# Nanobody substitutions against a contact-dependent growth inhibition immunity protein

The surface this nanobody covered on its target, a contact-dependent growth inhibition system immunity protein, comprised a short polar loop, the helix following it, and neighbouring helices that mixed charged and hydrophobic side chains. All structures here were modelled, and each verdict came from a computed assessment of the interface rather than a measured affinity.

Target sequence: MPFDPRLTLEQLEGEKWSPPAPHSTTLERSVADLRGRPVDSLSAWELARLIGQKIGLKFLVPYALERLLAEREQGLMFLDDDLLTALLRCGEFFRENEASLAAKLLAFAESLDDEGPYLPPLIEKFRCETSR

Starting nanobody: EVKLVESGGGLVQPGGSLRLSCAASGSRFRFYAMGWYRQTPGKQRDLVADITSDGSIKYGDSVKGRFTISRDNTKNTVYLQMNSLKPEDTAVYYCYGDSGAWGEYWGQGTQVTVSS

Structure prediction before any mutation:
């Protein structure tokens, strides 16, 4: 869905979260803070954090996939909390909302020829989740 | 998957010191924010200290100046040095890991008791 990436998720969703409670964890505080930042100011790692917690997927999944593909063509690599792994963990969302993007992500991920212990099982899980 | 194992808890007199350690499994420790939280019966967990992957540190107000968090990325270990312990510091202390996109990890907890 096209949107102005200078907007925050708070603006796009039309919802302002209460401030994090005093006992909030580092992750909870970070996610709340990131919702208040313009989407185009978020690093790939910050996007991965929001997506991994299933926040703003309607807006962030298409945005992040486009960014992932562009950055990968430049030879950039992400760490284990990177954007690729976060997106691959959203199979249910892709199946229900973004079937054409699911095929694009799967093709990209399968093209990587990764033989490590983490990515191949994640790709297979994503394939299974999105095949219906 | 990350597994967190705490050690170093125990009984200590007021004014004493303890050092907690938390060993993390997995190869990506250096990218996690790590920390310590504590819980007394009937209360929610409270922040004691956290340390980001880049070394930024935050302390809870009640422990600032007395406790020190540190990390050793070569040993996948985070430490909490607790000095000038008070009875109010009595709690179960939990190691915490924040792997971002993958979520949060918690240890099983270690008891610290400050009593004369």
């Amino acid at each position: 869905m096209p949107f102005d990436p200078r907007l925050t998720l708070e603006q796009l969703e039309g919802e302002k979260w209460s401030p994090p409670a005093p006992h909030s964890t580092t992750l909870e505080r970070s996610v709340a803070d990131l919702r208040g930042r313009p989407v185009d100011s978020l690093s790939a790692w910050e996007l991965a954090r929001l997506i991994g917690q299933k926040i703003g997927l309607k807006f962030l999944v298409p945005y992040a996939l486009e960014r992932l593909l562009a950055e990968r063509e430049q030879g950039l690599m992400f760490l284990d909390d990177d954007l690729l792994t976060a997106l691959l963990r959203c199979g249910e969302f892709f199946r229900e909302n973004e079937a054409s993007l699911a095929a694009k992500l799967l093709a990209f991920a399968e093209s990587l020829d990764d033989e490590g212990p983490y990515l191949p099982p994640l790709i297979e899980k994503f394939r299974c989740e999105t095949s219906r | 998957e990350v597994k967190l194992v705490e050690s170093g808890g125990g009984l200590v007199q007021p004014g004493g010191s303890l050092r907690l350690s938390c060993a993390a499994s997995g190869s990506r420790f250096r990218f996690y924010a790590m920390g310590w939280y504590r819980q007394t019966p009937g209360k929610q967990r409270d922040l004691v200290a956290d340390i980001t992957s880049d070394g930024s540190i935050k302390y809870g107000d009640s422990v600032k100046g007395r406790f020190t968090i540190s990390r050793d990325n070569t040993k996948n270990t985070v430490y909490l040095q607790m000095n000038s312990l008070k009875p109010e510091d009595t709690a179960v202390y939990y190691c915490y890991g924040d792997s971002g996109a993958w979520g949060e990890y918690w240890g099983q907890g270690t008891q610290v008791t400050v009593s004369s």

Residues are numbered sequentially along each chain, without an antibody numbering scheme. A script chose the substitutions, and each step was built on and compared with the incumbent, the best design up to that point.

## Step 1: position 58

Leucine in place of Lys58, in CDR2, was predicted to stabilize the complex and gave a new incumbent. The lysine had sat near the target's Arg29, one positive charge beside another, whereas leucine only grazed that arginine. The gain probably came from relieving repulsion, since little new packing appeared.

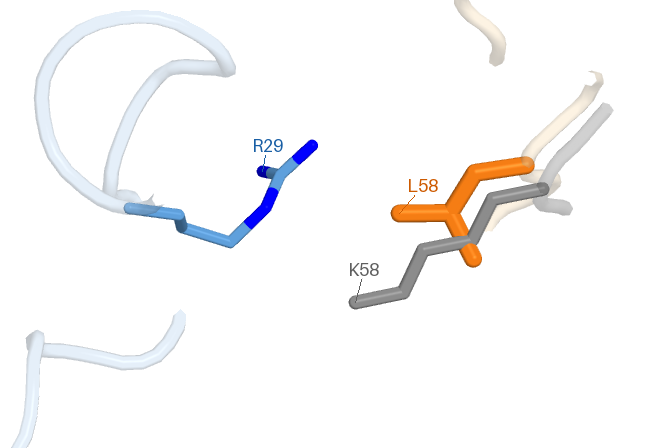
Leucine replacing Lys58 beside target Arg29, with the old side chain gray, the new one orange and the target blue. Only one of the repeated predictions is pictured each time, with dashes for its possible hydrogen bonds; some don't hold up in repeat predictions, and the text doesn't count them.

## Step 2: positions 32 and 96

Aspartate in place of Tyr32 (CDR1), with leucine in place of Tyr96 (CDR3), made little difference in silico, so the incumbent stayed. Tyr32 had packed against target Trp45 and Arg49. Aspartate kept the Trp45 contact, hydrogen-bonded to it and formed a salt bridge with Arg49, though it lay near the target's like-charged Asp82. Leucine still touched target Thr25 but lost the tyrosine's hydrogen bonds and its packing on Thr26. Gains and losses may have cancelled.

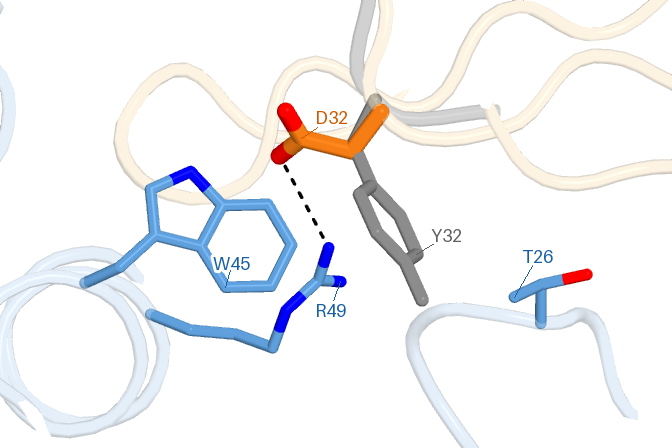
Aspartate replacing Tyr32, with target Thr26, Trp45 and Arg49.

## Step 3: positions 96 and 98

Threonine in place of both Tyr96 and Asp98 in CDR3 was expected to hurt, and the pair was dropped. Thr96 made no lasting contact with the target. Thr98 still packed against target Leu27, but offered Arg49 only a hydrogen bond where aspartate had formed a salt bridge. Either loss could have been responsible.

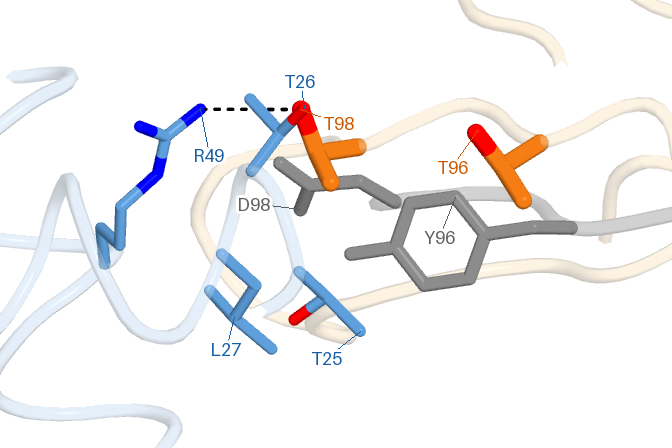
Threonines replacing Tyr96 and Asp98, with target Thr25, Thr26, Leu27 and Arg49.

## Step 4: position 96

Glutamine in place of Tyr96 was predicted to impair binding severely and was discarded. The tyrosine had lain against target Thr25 and Thr26, hydrogen-bonding to Thr25 and the Leu27 backbone. The variant could not be placed reliably on the target, suggesting that a flexible polar chain was a poor stand-in for the ring.

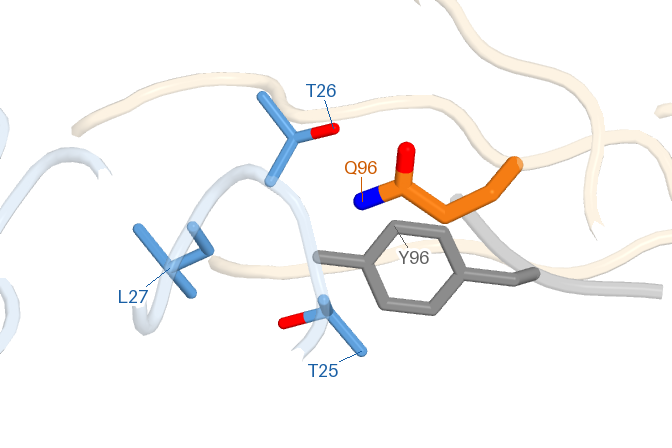
Glutamine replacing Tyr96, with target Thr25, Thr26 and Leu27.

## Step 5: positions 99 and 101

With leucine in place of Ser99 and valine in place of Ala101, both in CDR3, the design outperformed the incumbent in silico and replaced it. Neither residue at 99 touched the target consistently. Valine kept alanine's packing on target Ala48 and Ala86 and its backbone hydrogen bond to Arg89, while also reaching Thr85. Elsewhere, the nanobody's Phe29 settled against target Tyr118. Fuller hydrophobic packing was a plausible cause, although neither substitution was tested alone.

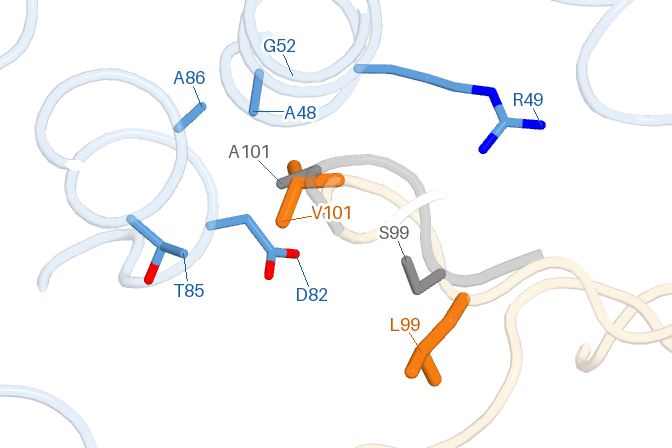
Leucine replacing Ser99 and valine replacing Ala101, with target Ala48, Arg49, Gly52, Asp82, Thr85 and Ala86.

## Step 6: positions 50 and 103

Tyrosine in place of Asp50 (CDR2), together with asparagine in place of Gly103 (CDR3), was predicted to destabilize the complex sharply. No dependable binding mode emerged, and the incumbent stood. Asp50 had packed on target Thr26 and paired with Arg29, a salt bridge that tyrosine could not make. Gly103 had only brushed target Leu27 and Gln53, but replacing a glycine might also have strained the loop.

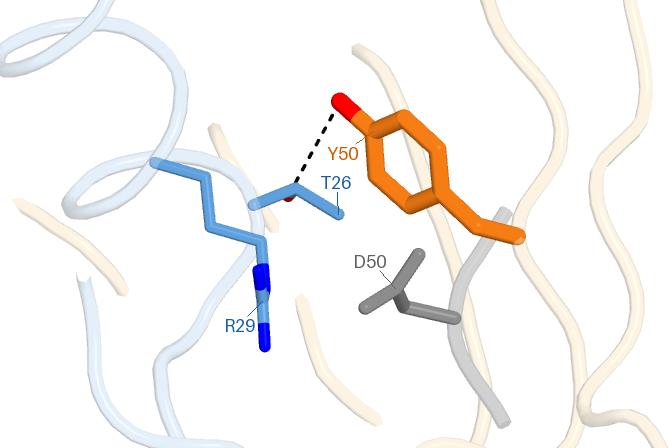
Tyrosine replacing Asp50, with target Thr26 and Arg29.

## Step 7: position 96

Glutamate in place of Tyr96 underperformed badly in silico and was rejected. It touched target Thr25 but lost the packing on Thr26 and the hydrogen bonds to Thr26 and the Leu27 backbone. The nanobody's Tyr32 also slipped off target Trp45. Given the similar result with glutamine, losing the ring for a flexible polar chain seemed a likelier cause than charge alone.

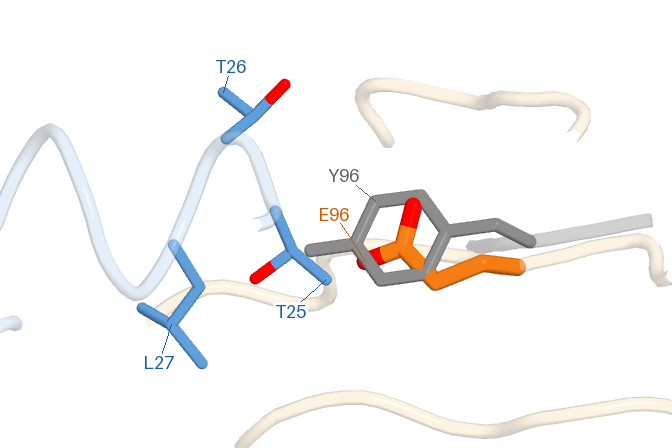
Glutamate replacing Tyr96, with target Thr25, Thr26 and Leu27.

## Step 8: positions 33 and 98

Threonine in place of Ala33 (CDR1) and tyrosine in place of Asp98 were together expected to hurt considerably, and neither was kept. Ala33 had rested against target Thr26. Asp98 had hydrogen-bonded to target Thr26 and the Leu27 backbone while pairing with Arg49. The variant's placement was too uncertain to interpret, but crowding and the loss of that polar network were both possible causes.

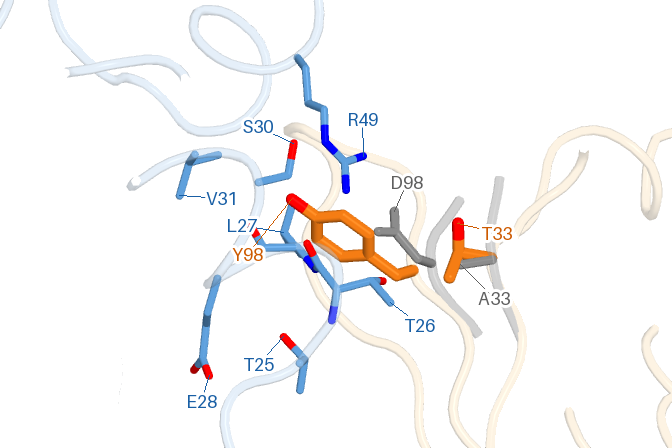
Threonine replacing Ala33 and tyrosine replacing Asp98, overlaid on the earlier design's pose, with target Thr25 through Glu28, Ser30, Val31 and Arg49.

## Step 9: positions 32 and 103

Histidine in place of Tyr32, paired with glutamate in place of Gly103, was predicted to impair binding, leaving the incumbent unchanged. The smaller ring still met target Trp45 but no longer packed on Arg49. Glutamate made only glancing contact with target Arg89, without a salt bridge, so it apparently offered little in return.

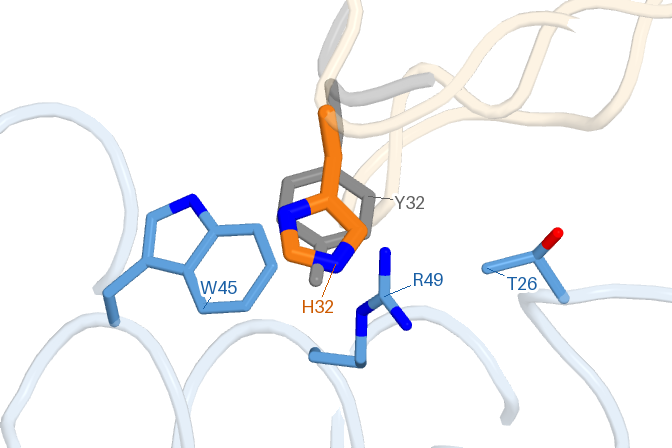
Histidine replacing Tyr32, with target Thr26, Trp45 and Arg49.

## Step 10: positions 58 and 102

Tyrosine in place of Leu58 and aspartate in place of Trp102 (CDR3) underperformed in silico and were set aside. Tyr58 found no stable partner. The tryptophan had covered target Thr85, Arg89 and Leu122, whereas aspartate only formed a salt bridge with Arg89, and the nanobody's Val101 lost its backbone hydrogen bond to that arginine. An exposed ion pair was probably poor compensation for broad packing.

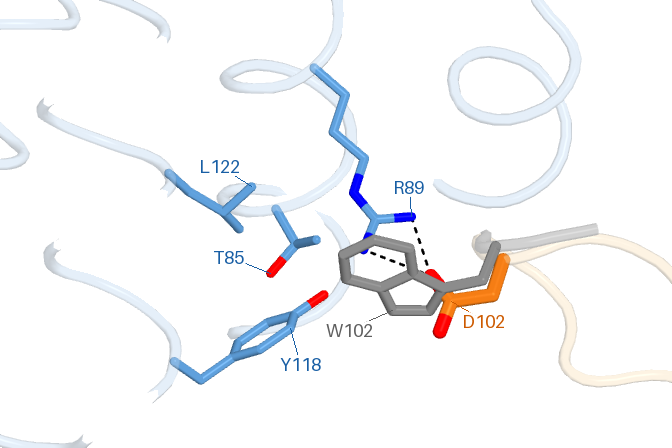
Aspartate replacing Trp102, with target Thr85, Arg89, Tyr118 and Leu122.

## Step 11: positions 29 and 96

Serine in place of Phe29 (CDR1), with histidine in place of Tyr96, was predicted to improve binding, and this design became the incumbent. Serine gave up the packing on target Tyr118, and histidine kept only the contact with target Thr25. Those losses did not explain the gain. However, the nanobody's framework Arg45 now hydrogen-bonded to the backbone of target His23 and formed a salt bridge with target Glu28. A compact ring at 96 may have allowed this, but the serine's share could not be separated.

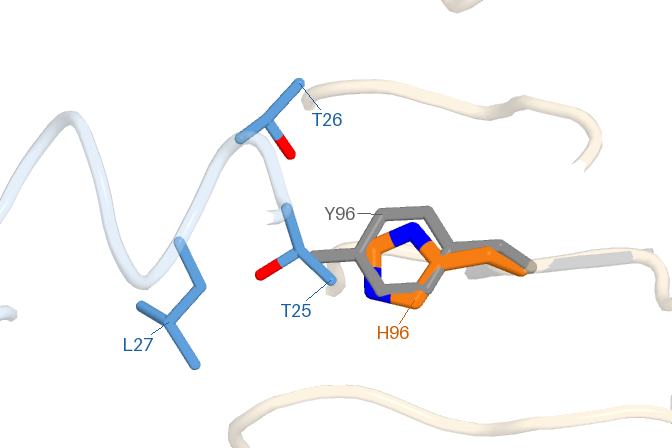
Histidine replacing Tyr96, with target Thr25, Thr26 and Leu27.

## Step 12: positions 32 and 33

Tryptophan in place of Tyr32, plus serine in place of Ala33, was predicted to destabilize the complex substantially and was not retained. Tryptophan packed on target Trp45 and Arg49 as tyrosine had, while serine scarcely reached target Thr26. Farther away, the nanobody's Asp50 lost its salt bridge with target Arg29, and its Tyr37 and Arg45 lost hydrogen bonds to the target's loop backbone. The pair seemed to shift how the nanobody sat.

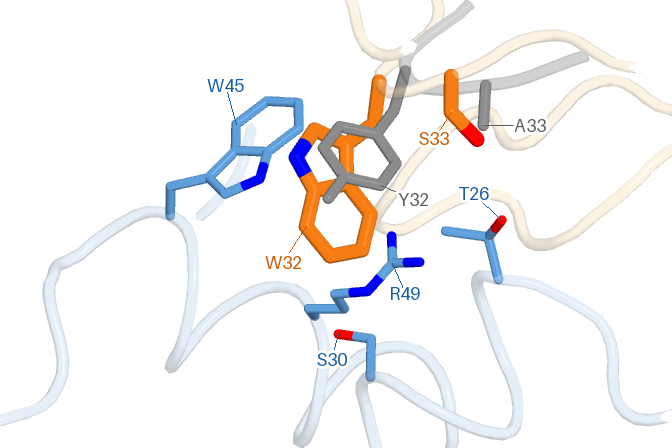
Tryptophan replacing Tyr32 and serine replacing Ala33, with target Thr26, Ser30, Trp45 and Arg49.

## Step 13: position 28

Glutamate in place of the nanobody's Arg28 (CDR1) left predicted binding essentially unchanged, and the incumbent remained. The arginine had leaned on target Tyr118, while glutamate had no persistent contact. Tolerance of a charge reversal suggested that this position contributed little.

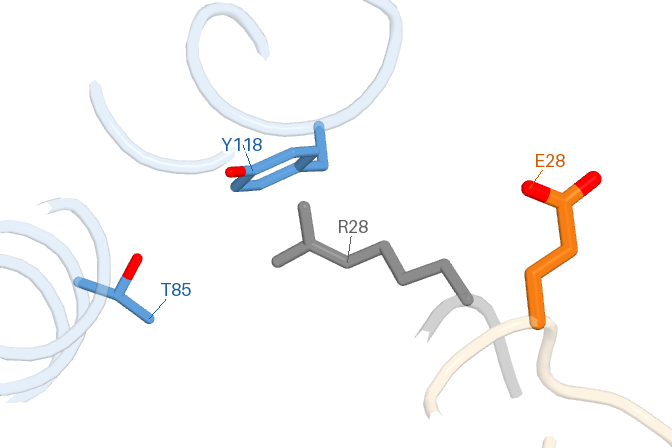
Glutamate replacing the nanobody's Arg28, with target Thr85 and Tyr118.

## Step 14: position 33

Glutamine in place of Ala33 was expected to hurt a great deal and was discarded. It still packed on target Thr26, but the nanobody's Asp50 and Asp98 lost their contacts with that threonine, and its Tyr37 lost a hydrogen bond to the target's Ser24 backbone. Crowding was a reasonable inference. Since even serine had appeared in a poor variant, polarity may have mattered too.

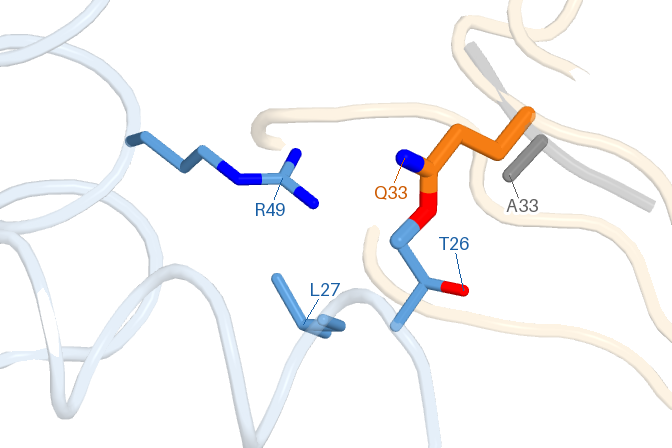
Glutamine replacing Ala33, with target Thr26, Leu27 and Arg49.

## Step 15: positions 98 and 100

A design with lysine in place of Asp98 and alanine in place of Gly100, both in CDR3, underperformed the incumbent by a wide margin in silico and was dropped. No trustworthy complex was obtained. Lysine put a positive charge where aspartate had paired with target Arg49, making repulsion a likely cause. Gly100 had skimmed target Trp45, Arg49 and Gln53, and an added methyl group might have interfered as well.

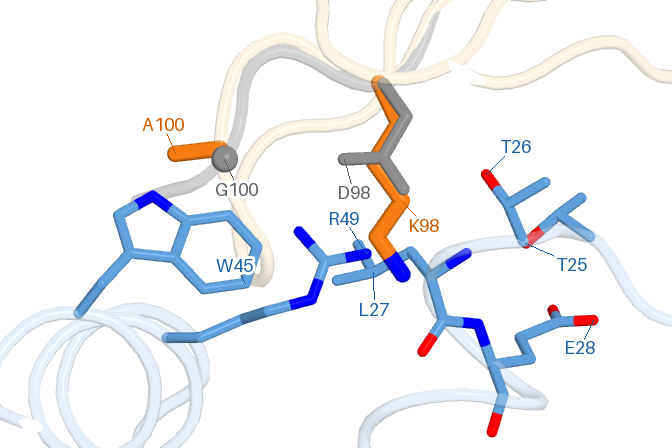
Lysine replacing Asp98 and alanine replacing Gly100, overlaid on the earlier design's pose, with target Thr25 through Glu28, Trp45 and Arg49.

## Step 16: positions 32 and 104

Valine in place of Tyr32 and threonine in place of Glu104 (CDR3) were predicted to impair binding greatly, so the incumbent held. The variant's position on the target was unresolved. Glu104 had hydrogen-bonded to target Thr25 and packed on Leu27, despite lying near the target's Glu28. The shorter replacements may have missed those contacts and Tyr32's packing on target Trp45 and Arg49, outweighing any relief of repulsion.

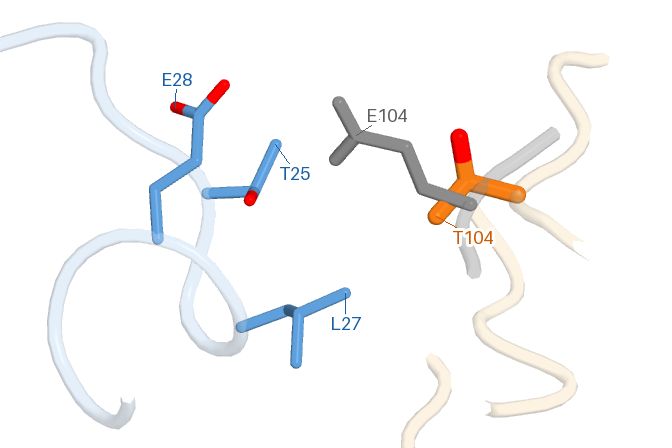
Threonine replacing Glu104, with target Thr25, Leu27 and Glu28.

## Step 17: positions 58 and 98

Lysine in place of Leu58, with leucine in place of Asp98, was predicted to destabilize the complex strongly and was rejected. Lysine again lay against target Arg29, restoring the charge whose removal had helped in step 1. Leu98 packed on target Thr26 and Leu27 but lost aspartate's hydrogen bonds and its salt bridge with Arg49. The nanobody's Arg45 also let go of target His23 and Glu28. Both substitutions probably worsened the charge match.

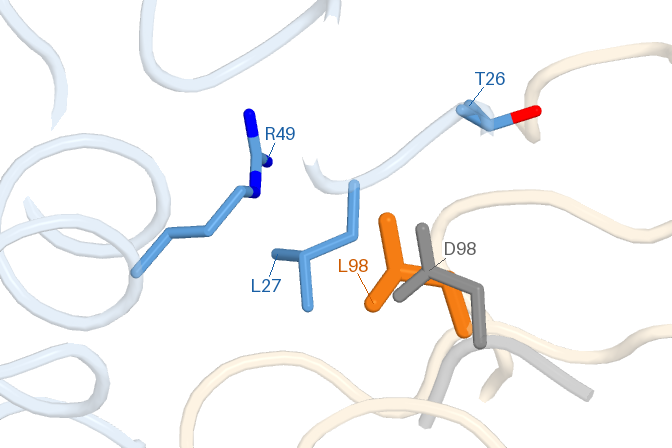
Leucine replacing Asp98, with target Thr26, Leu27 and Arg49.

## The resulting design

The best design overall came from step 11 and carried Ser29, Leu58, His96, Leu99 and Val101. It far outperformed the starting nanobody in silico, although its modelled interface was only moderately certain.

Final nanobody: EVKLVESGGGLVQPGGSLRLSCAASGSRSRFYAMGWYRQTPGKQRDLVADITSDGSILYGDSVKGRFTISRDNTKNTVYLQMNSLKPEDTAVYYCHGDLGVWGEYWGQGTQVTVSS

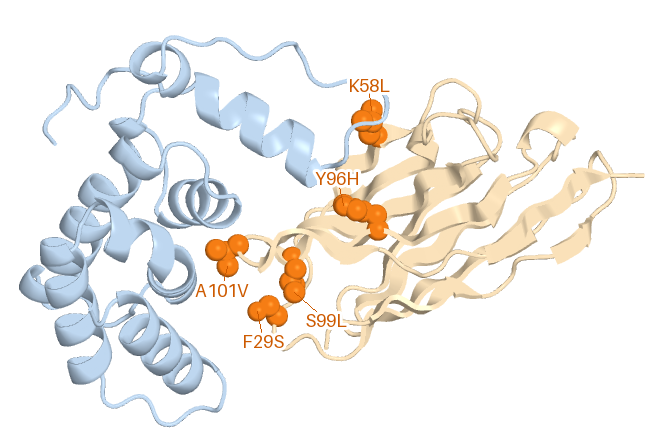
The final complex, with the target pale blue, the nanobody pale orange and side chains differing from the start as orange spheres.

## What the predictions favored

The modelled interface centred on the target's stretch from His23 to Arg29. The nanobody's framework residues Tyr37, Gln44, Arg45 and Trp106 lined it, along with Glu104. Alanine was favored at 33, against target Thr26. Position 96 did best with a ring, histidine or tyrosine, and leucine was tolerated in one pairing.

The predictions also favored acidic partners for target arginines, with Asp98 facing Arg49 and Asp50 facing Arg29, and a neutral leucine at 58. Every variant lacking either aspartate fared worse, though each carried a second substitution. On the target's helices, the preferred arrangement was Tyr32 against Trp45 and Arg49, Val101 against Ala48, and Trp102 across Thr85, Arg89 and Leu122. Aspartate at 32 was tolerated in one pairing, and position 28 appeared permissive.

The clearest things to avoid, each modelled alone, were lysine at 58, glutamine at 33, and glutamine or glutamate at 96. Paired substitutions also argued, less directly, against removing either aspartate or trading Trp102's packing for a charge.